Scientist: What surface does this nanobody cover?

Colleague: A patch of strands and loops on the Rieske iron-sulfur subunit of the actinomycete cytochrome bc1 complex, where charged side chains lie among hydrophobic ones and exposed backbone. The structures are computed, and every effect comes from comparing predicted interfaces, not from measurement.

Scientist: Here is the target: MGLGLLAACSTGGDGGPRATPGGPLVALADVPVGGSVAVTTAAGDRIVVAQPTAGRVVAFSAICTHMRCTVAPDGELLRCPCHGSVFEAATGAVVDGPATEPLRAHPVRVEGDGVVEAST

And the starting nanobody: DVQLQESGGGLVQAGGSLRLSCAASGSIDSFRLMGWWRQAPGKEREFVARIFKDGDIFLADSVKGRFTISIDSAENTLALQMNRLKPEDTAVYYCFAYKGKRYWGQGTQVTVSS

Modelled complex:
């Protein structure tokens, strides 16, 4: 049972499970196709990892561009718990404010059965 | 394609109330979220209220305690109840909805006189 299923409440402010140094961010199989999961990198960055289509991953900072609350996955969307800003998980684009700027990209790629950070 | 139509705007004295409605051409239960935005003359469009399909509600700080957003599934409408209106609430109010794409109404004028 994943951390985000406790009490069925928003996990905003908490982010996702922290990745092990040297290990993947998350297993590819654990990223819903058409959705996303929250992950905290080994370095402490709160991100969301999305799988818009099977085998294709993208990731974004989970830090809302309005007031820097942590967004949470909500199917194909990301929802900010503070003022209700909504983003597309696949692109980081704003769906509805009050945020006006997209989420910052966090490069990732598939490696074996996992999702890893990509070099910039 | 979805069409949204606002109604219920008008002229009201400060301290008064108005109720706006937004009718949708498709089932209102199909939207992931709906809401209201407003634009005063010479200003940027600003967020007023949002309701998510799961019932979660967000209000702008400037309207908390005075405005209420709701969905009436039986009437297939989104509503905004506006109480204790102030002159600074004067604006064109737009209905907004999202279902894979953003949809906007044409707007309804609300004018609050002192």
């Amino acid at each position: 049972m994943g951390l985000g299923l406790l009490a069925a409440c928003s996990t905003g402010g908490d982010g996702g499970p922290r990745a092990t140094p040297g290990g993947p961010l998350v297993a590819l199989a654990d990223v819903p196709v058409g959705g996303s999961v929250a992950v905290t990198t080994a370095a402490g960055d709160r991100i969301v990892v999305a799988q818009p289509t099977a085998g294709r991953v993208v990731a974004f900072s989970a830090i809302c561009t309005h007031m820097r609350c942590t967004v949470a996955p909500d199917g194909e969307l990301l929802r900010c718990p503070c003022h209700g800003s909504v983003f597309e998980a696949a692109t980081g684009a704003v769906v509805d404010g009050p945020a006006t700027e997209p989420l910052r990209a966090h490069p990732v790629r598939v490696e074996g059965d996992g999702v890893v950070e990509a070099s910039t | 394609d979805v069409q949204l139509q606002e109604s219920g705007g008008g002229l009201v004295q400060a301290g008064g109330s108005l109720r706006l409605s937004c009718a949708a051409s498709g089932s209102i239960d199909s939207f992931r979220l709906m809401g209201w935005w407003r634009q005063a003359p010479g200003k940027e469009r600003e967020f007023v209220a949002r309701i998510f399909k799961d019932g979660d509600i967000f209000l702008a700080d400037s309207v908390k305690g005075r405005f209420t957003i709701s969905i009436d599934s039986a009437e297939n409408t989104l509503a905004l109840q506006m109480n204790r209106l102030k002159p600074e609430d004067t604006a064109v109010y737009y209905c907004f909805a999202y279902k894979g794409k953003r949809y906007w109404g044409q707007g309804t004028q609300v004018t609050v006189s002192s």

How do they meet?

Colleague: Numbering each chain sequentially, binder Arg32 in CDR1 pairs with target Asp74 and Glu76. In CDR2, Phe52, Asp54 and Asp56 meet target Arg79, while Phe58 covers target Pro81 through Gly84. Binder Leu33, Trp37, Arg50 and Phe96 surround target Asp96. Each round is compared with the baseline, the best design so far.

Scientist: What does F96K do in the binder's CDR3?

Colleague: Predicted stability is about the same, so Phe96 stays. Lysine rests against target Asp96 as the ring does and adds a salt bridge, whose benefit may be offset by the cost of taking a charge out of water.

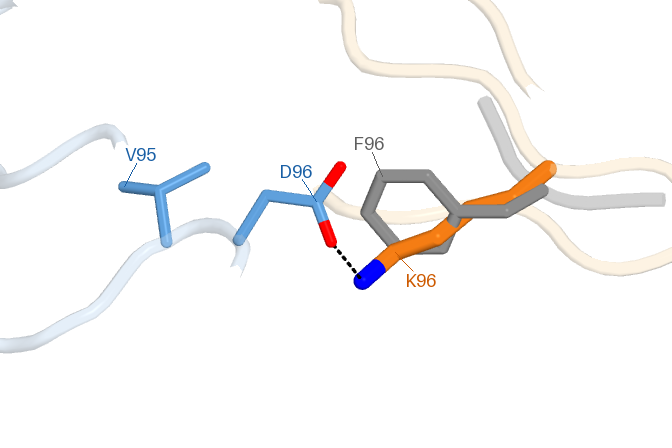
F96K beside target Val95 and Asp96, with the old side chain gray, the new one orange and target residues blue. Throughout, dashed lines are the polar contacts of just the one model drawn; the description keeps to bonds found in a majority of the models.

Scientist: And F96K together with R50L and F52Q in CDR2?

Colleague: That is predicted to destabilize the complex greatly, and is dropped. The variant has no reliable placement. Leucine cannot reproduce binder Arg50's salt bridge to target Asp96 or its hydrogen bonds to the Gly84 and Gly97 backbone, and glutamine may poorly replace the ring against target Arg79 and Val86. Either could contribute.

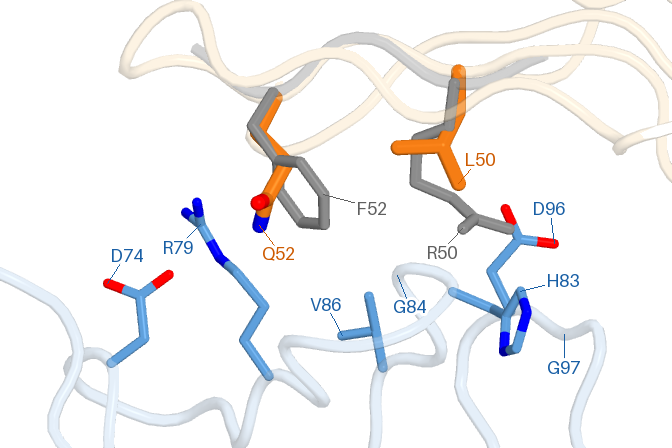
R50L and F52Q overlaid on the baseline pose, near target Arg79, Val86 and Asp96.

Scientist: What about F58R with F96L?

Colleague: No real change is predicted, and the baseline stands. Binder Arg58 trades the ring's broad coverage for a hydrogen bond to the backbone of target Cys82, retaining contact with Gly84. Binder Leu96 still touches target Asp96. Gains and losses may cancel.

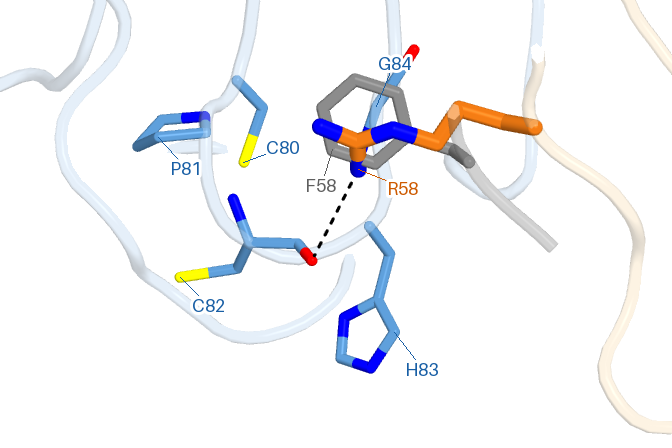
F58R beside target Cys80 through Gly84.

Scientist: How does F96N fare alone?

Colleague: It is predicted to stabilize the complex and enters the baseline. The small amide hydrogen-bonds to target Asp96, where the ring only makes packing contact. Binder Arg102 also gains a salt bridge to that aspartate and a hydrogen bond to the backbone of target Val95. These plausibly outweigh the hydrogen bond that binder Trp37 loses.

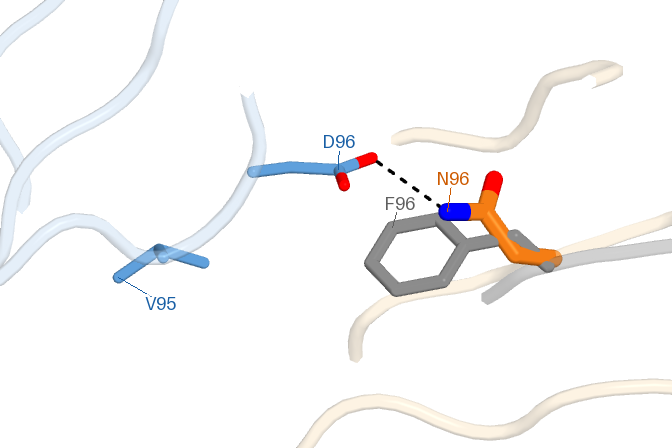
F96N beside target Val95 and Asp96.

Scientist: What happens with F58W, N96A and Y98G?

Colleague: Strong destabilization is predicted, so none is kept. Binder Trp58 misses target Pro81, alanine gives up the hydrogen bond to target Asp96, and glycine removes the CDR3 tyrosine's contacts with target Leu77 and Val95. The round cannot separate these losses.

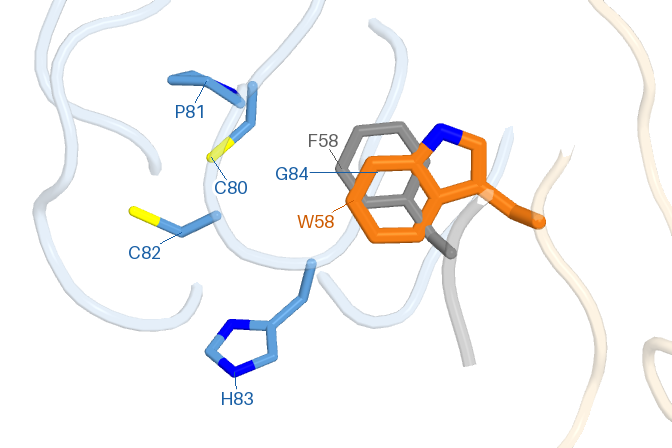
F58W beside target Cys80 through Gly84.

Scientist: And L33F, R50E and R102S, one in each CDR?

Colleague: They are predicted to destabilize the complex severely and are discarded. No dependable arrangement emerges, but in the baseline both arginines pair with target Asp96. Removing one positive charge and reversing the other probably leaves that acid facing repulsion. The phenylalanine's share is unknown.

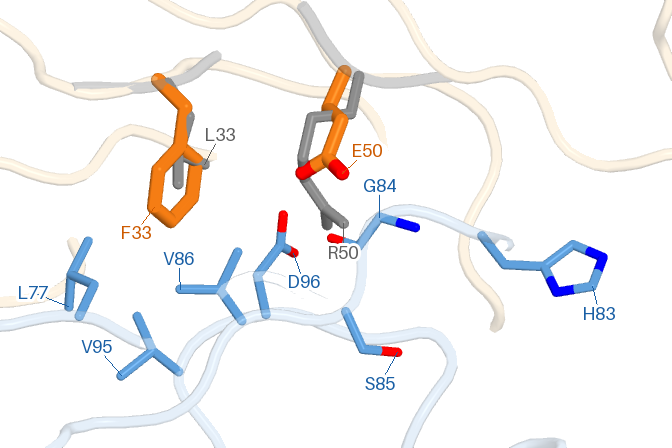
R50E and L33F near target Gly84, Val86 and Asp96.

Scientist: What does D54L do in CDR2?

Colleague: It is predicted to destabilize the complex, so Asp54 remains. Its salt bridge to target Arg79 gives way to glancing leucine contacts, and binder Arg32 loses its pairing with target Glu76. This suggests that the charge at position 54 is useful.

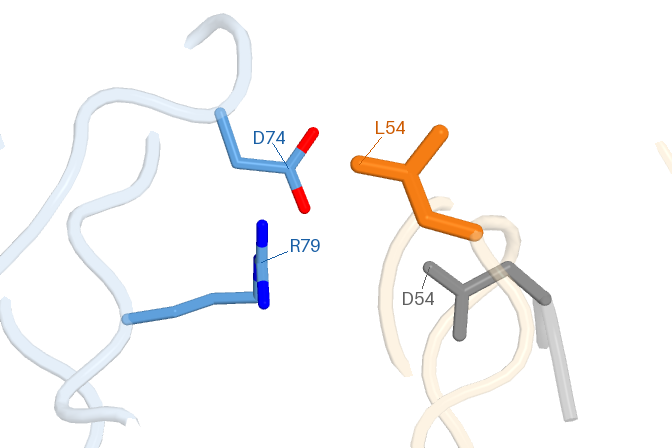
D54L beside target Asp74 and Arg79.

Scientist: And Y98S in CDR3?

Colleague: The prediction is a large destabilization, and the baseline holds. Binder Tyr98 lies against target Leu77 and Val95, whereas the serine variant cannot be placed with confidence. A small polar group probably covers this hydrophobic spot poorly.

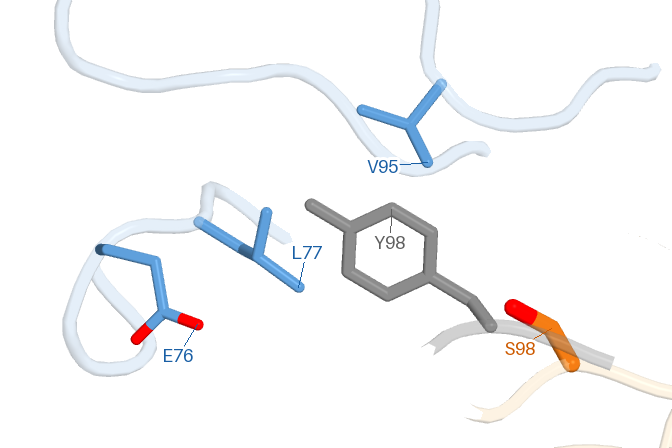
Y98S near target Glu76, Leu77 and Val95.

Scientist: What about R50K with Y98V?

Colleague: This pair is predicted to stabilize the complex, and both carry forward. Binder Lys50 preserves arginine's salt bridge to target Asp96 and its hydrogen bonds to the Gly84 and Gly97 backbone, and adds packing against Gly84. Valine touches target Asp96 instead of Leu77 and Val95, perhaps supplying nonpolar bulk that serine lacks. Neither substitution can take the credit alone.

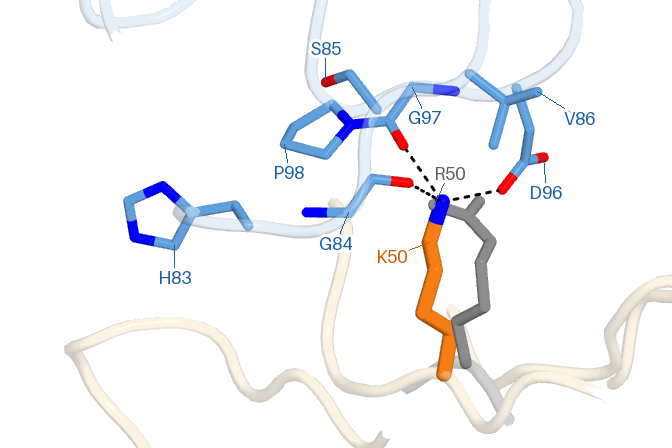
R50K among target Gly84, Asp96 and Gly97.

Scientist: How do D29S and R102H compare?

Colleague: They leave predicted stability essentially unchanged and are not adopted. Position 29 in CDR1 has no lasting target contact either way. Binder His102 exchanges arginine's salt bridge to target Asp96 for a backbone hydrogen bond to Val95, which may help offset losses such as binder Asn96's hydrogen bond.

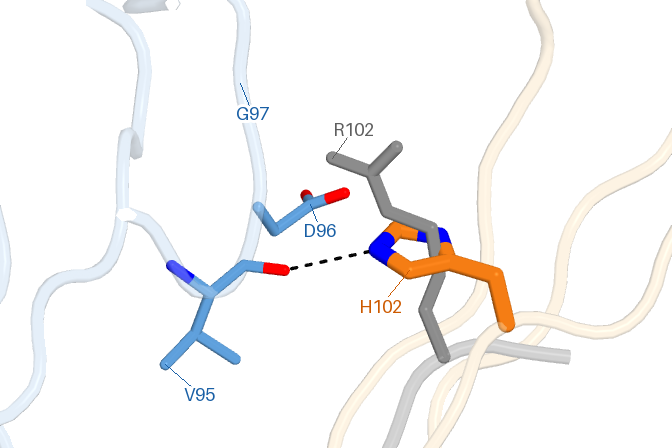
R102H beside target Val95, Asp96 and Gly97.

Scientist: And D56Q in CDR2?

Colleague: The predicted effect is neutral, so Asp56 stays. Glutamine replaces the salt bridge to target Arg79 with a hydrogen bond. An uncharged polar partner seems sufficient here, perhaps because binder Asp54 still supplies a charge.

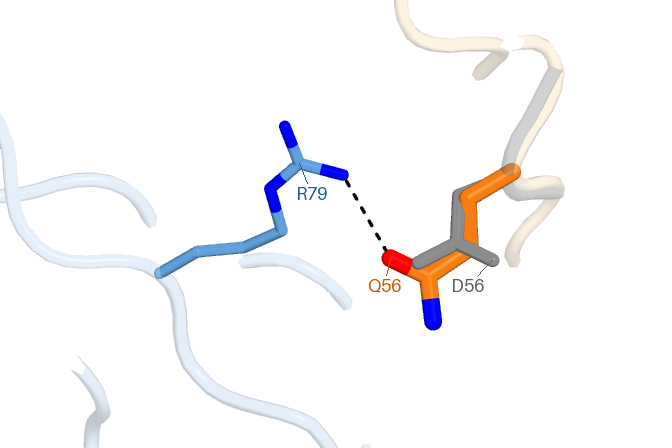
D56Q beside target Arg79.

Scientist: What comes of F52L, D54E and V98I?

Colleague: Together they are predicted to destabilize the complex sharply, and are set aside. Binder Leu52 keeps the ring's contact with target Arg79 but loses Gly84 and Val86. The longer Glu54 only grazes that arginine, without a salt bridge, while binder Ile98 touches target Asp96 as valine does. Shape and reach apparently matter even when the chemical class is preserved.

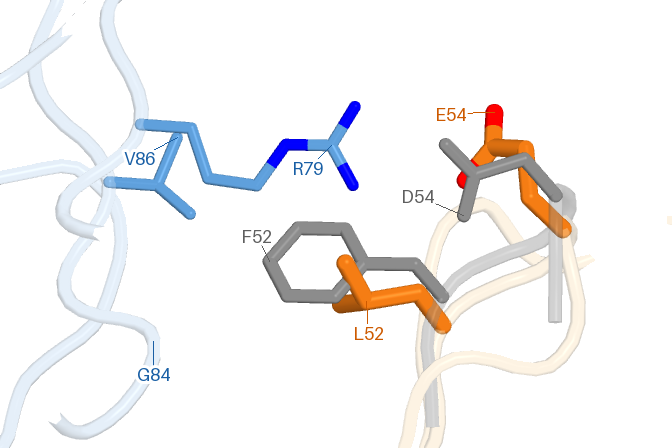
F52L and D54E near target Arg79, Gly84 and Val86.

Scientist: What about F58M by itself?

Colleague: It is predicted to destabilize the complex greatly, so Phe58 is retained. Methionine still meets target Pro81, His83 and Gly84 but loses Arg79 and Cys82, and binder Asp61 loses its hydrogen bond to target His83. A flexible chain may cover this stretch less well than a flat ring, without the compensating hydrogen bond that arginine makes.

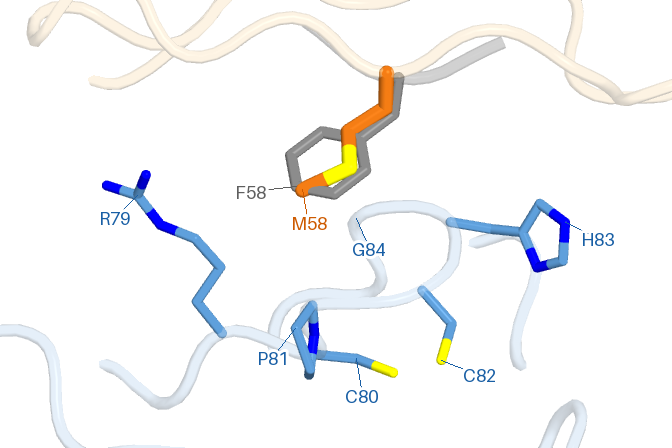
F58M beside target Arg79 through Gly84.

Scientist: And L59N, N96F and R102H?

Colleague: The combination is predicted to stabilize the complex and becomes the baseline. Position 59 in CDR2 only brushes target His83, before and after. Restoring binder Phe96 swaps a hydrogen bond to target Asp96 for packing, but binder Trp37 regains its own bond to that acid, and His102 makes one in place of arginine's salt bridge. Given the earlier results at 96 and 102, their value seems to depend on their neighbours.

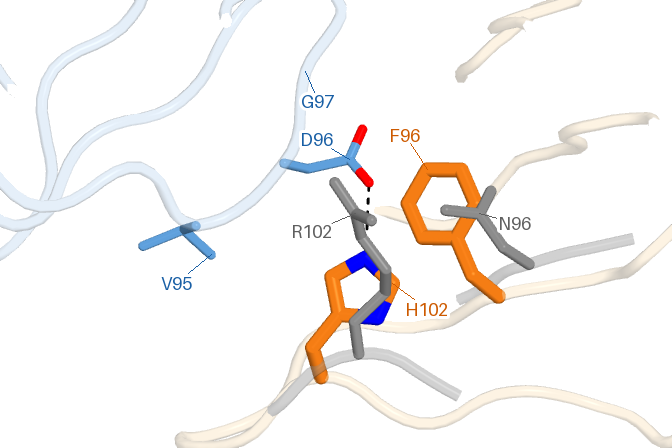
R102H and N96F around target Val95, Asp96 and Gly97.

Scientist: What does L33R do in CDR1?

Colleague: Destabilization is predicted, and Leu33 stays. Leucine hardly reaches target Val86, whereas arginine lies against it and forms a salt bridge with target Asp96. However, neighbouring binder Arg32 loses its contacts with target Asp74 and Leu77, which may cost more than the new pairing gains.

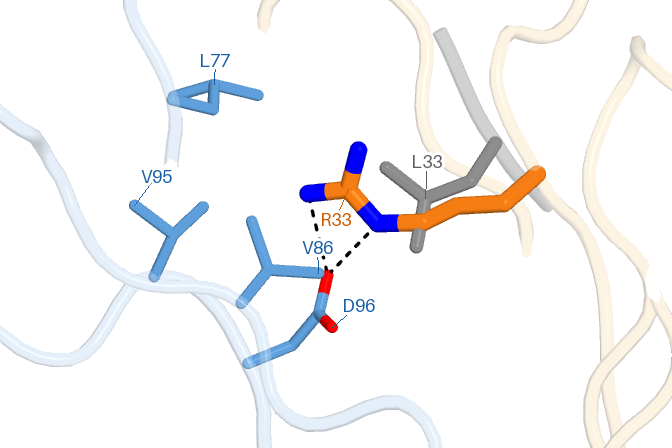
L33R near target Leu77, Val86 and Asp96.

Scientist: And L33I?

Colleague: That is predicted to destabilize the complex strongly, so it is not kept. Isoleucine only skims target Val86 and Asp96, and its own contacts explain little. Elsewhere, binder Trp37 loses its hold on target Asp96, and binder Val98 leaves target Val95. Branching close to the backbone may disturb those neighbours.

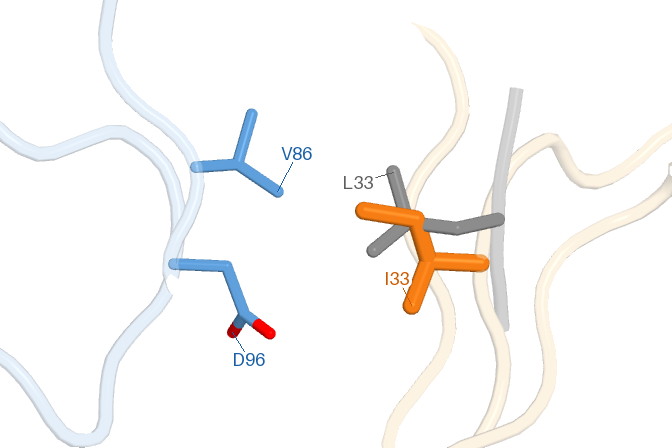
L33I beside target Val86 and Asp96.

Scientist: How about F52Y, D54I and F96Y?

Colleague: A large destabilization is predicted, leaving the baseline in place. The variant's position is too uncertain to read contacts from. Isoleucine cannot keep binder Asp54's salt bridge to target Arg79, and the added hydroxyls might fit poorly where the phenylalanines meet target Val86 and Asp96.

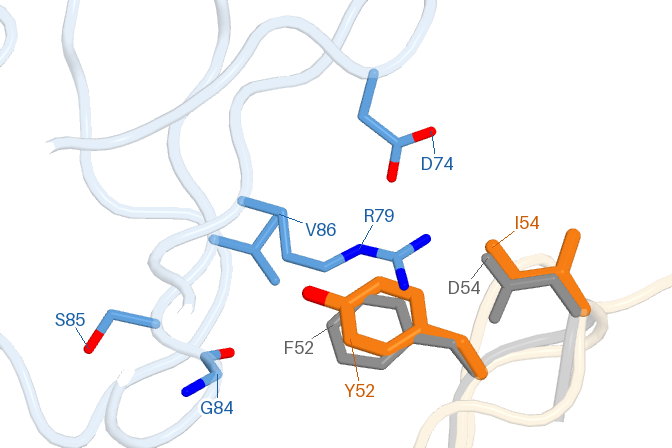
F52Y and D54I overlaid on the baseline pose, near target Arg79, Gly84 and Val86.

Scientist: And R32Q with L33I?

Colleague: They are predicted to destabilize the complex heavily and are dropped. Glutamine loses arginine's salt bridges to target Asp74 and Glu76 and scarcely reaches Leu77. Binder Ile33 now rests against target Asp96, while binder Trp37 again loses it. Because L33I alone is already very costly, glutamine's contribution is unclear.

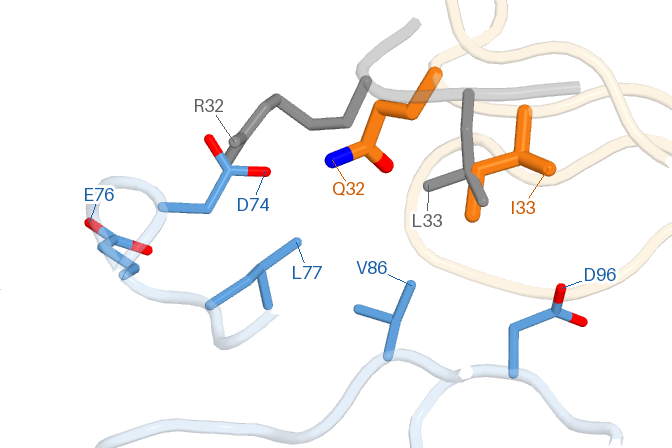
R32Q and L33I near target Asp74, Glu76, Leu77 and Asp96.

Scientist: Which design is best overall?

Colleague: The one carrying R50K, L59N, Y98V and R102H, with position 96 back to phenylalanine. It is predicted to form a far more stable complex than the starting nanobody, and its interface is modelled with confidence.

Its sequence is: DVQLQESGGGLVQAGGSLRLSCAASGSIDSFRLMGWWRQAPGKEREFVAKIFKDGDIFNADSVKGRFTISIDSAENTLALQMNRLKPEDTAVYYCFAVKGKHYWGQGTQVTVSS

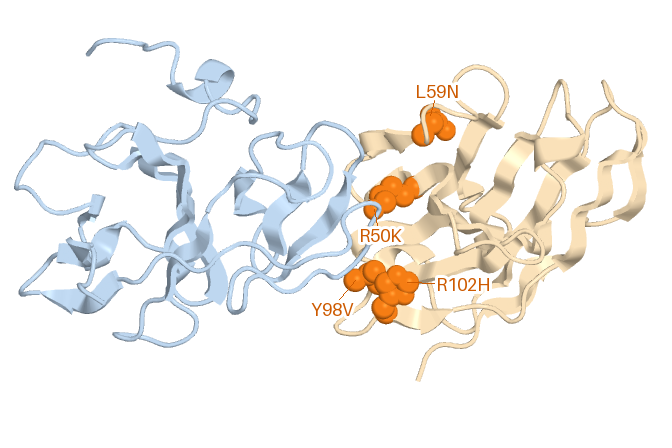
The whole final complex, with the target pale blue, the binder pale orange and side chains that differ from the start as orange spheres.

Scientist: So what does this target want from a binder?

Colleague: The predictions favor surrounding target Asp96 with a positive charge and hydrogen-bond donors. Binder Lys50 supplies the charge and also bonds to target backbone, while Trp37 and His102 supply hydrogen bonds and Phe96 packs alongside. Nearby, binder Val98 and framework Phe47 give nonpolar cover to target Val95 and Pro98.

Across the rest of the patch, they favor binder Phe52 against target Arg79 and Val86, and binder Phe58 over target Pro81 through Gly84. Target Arg79 suits an aspartate at binder position 54, with either aspartate or glutamine at 56. Binder Arg32 complements target Asp74 and Glu76, although no round isolates its worth.

They disfavor leucine at 54, methionine at 58, serine at 98 and the combinations that remove the positive charge at 50. They also favor leaving binder Leu33 alone: it makes little contact itself, but replacing it can cost its neighbours theirs, even when the replacement adds a salt bridge.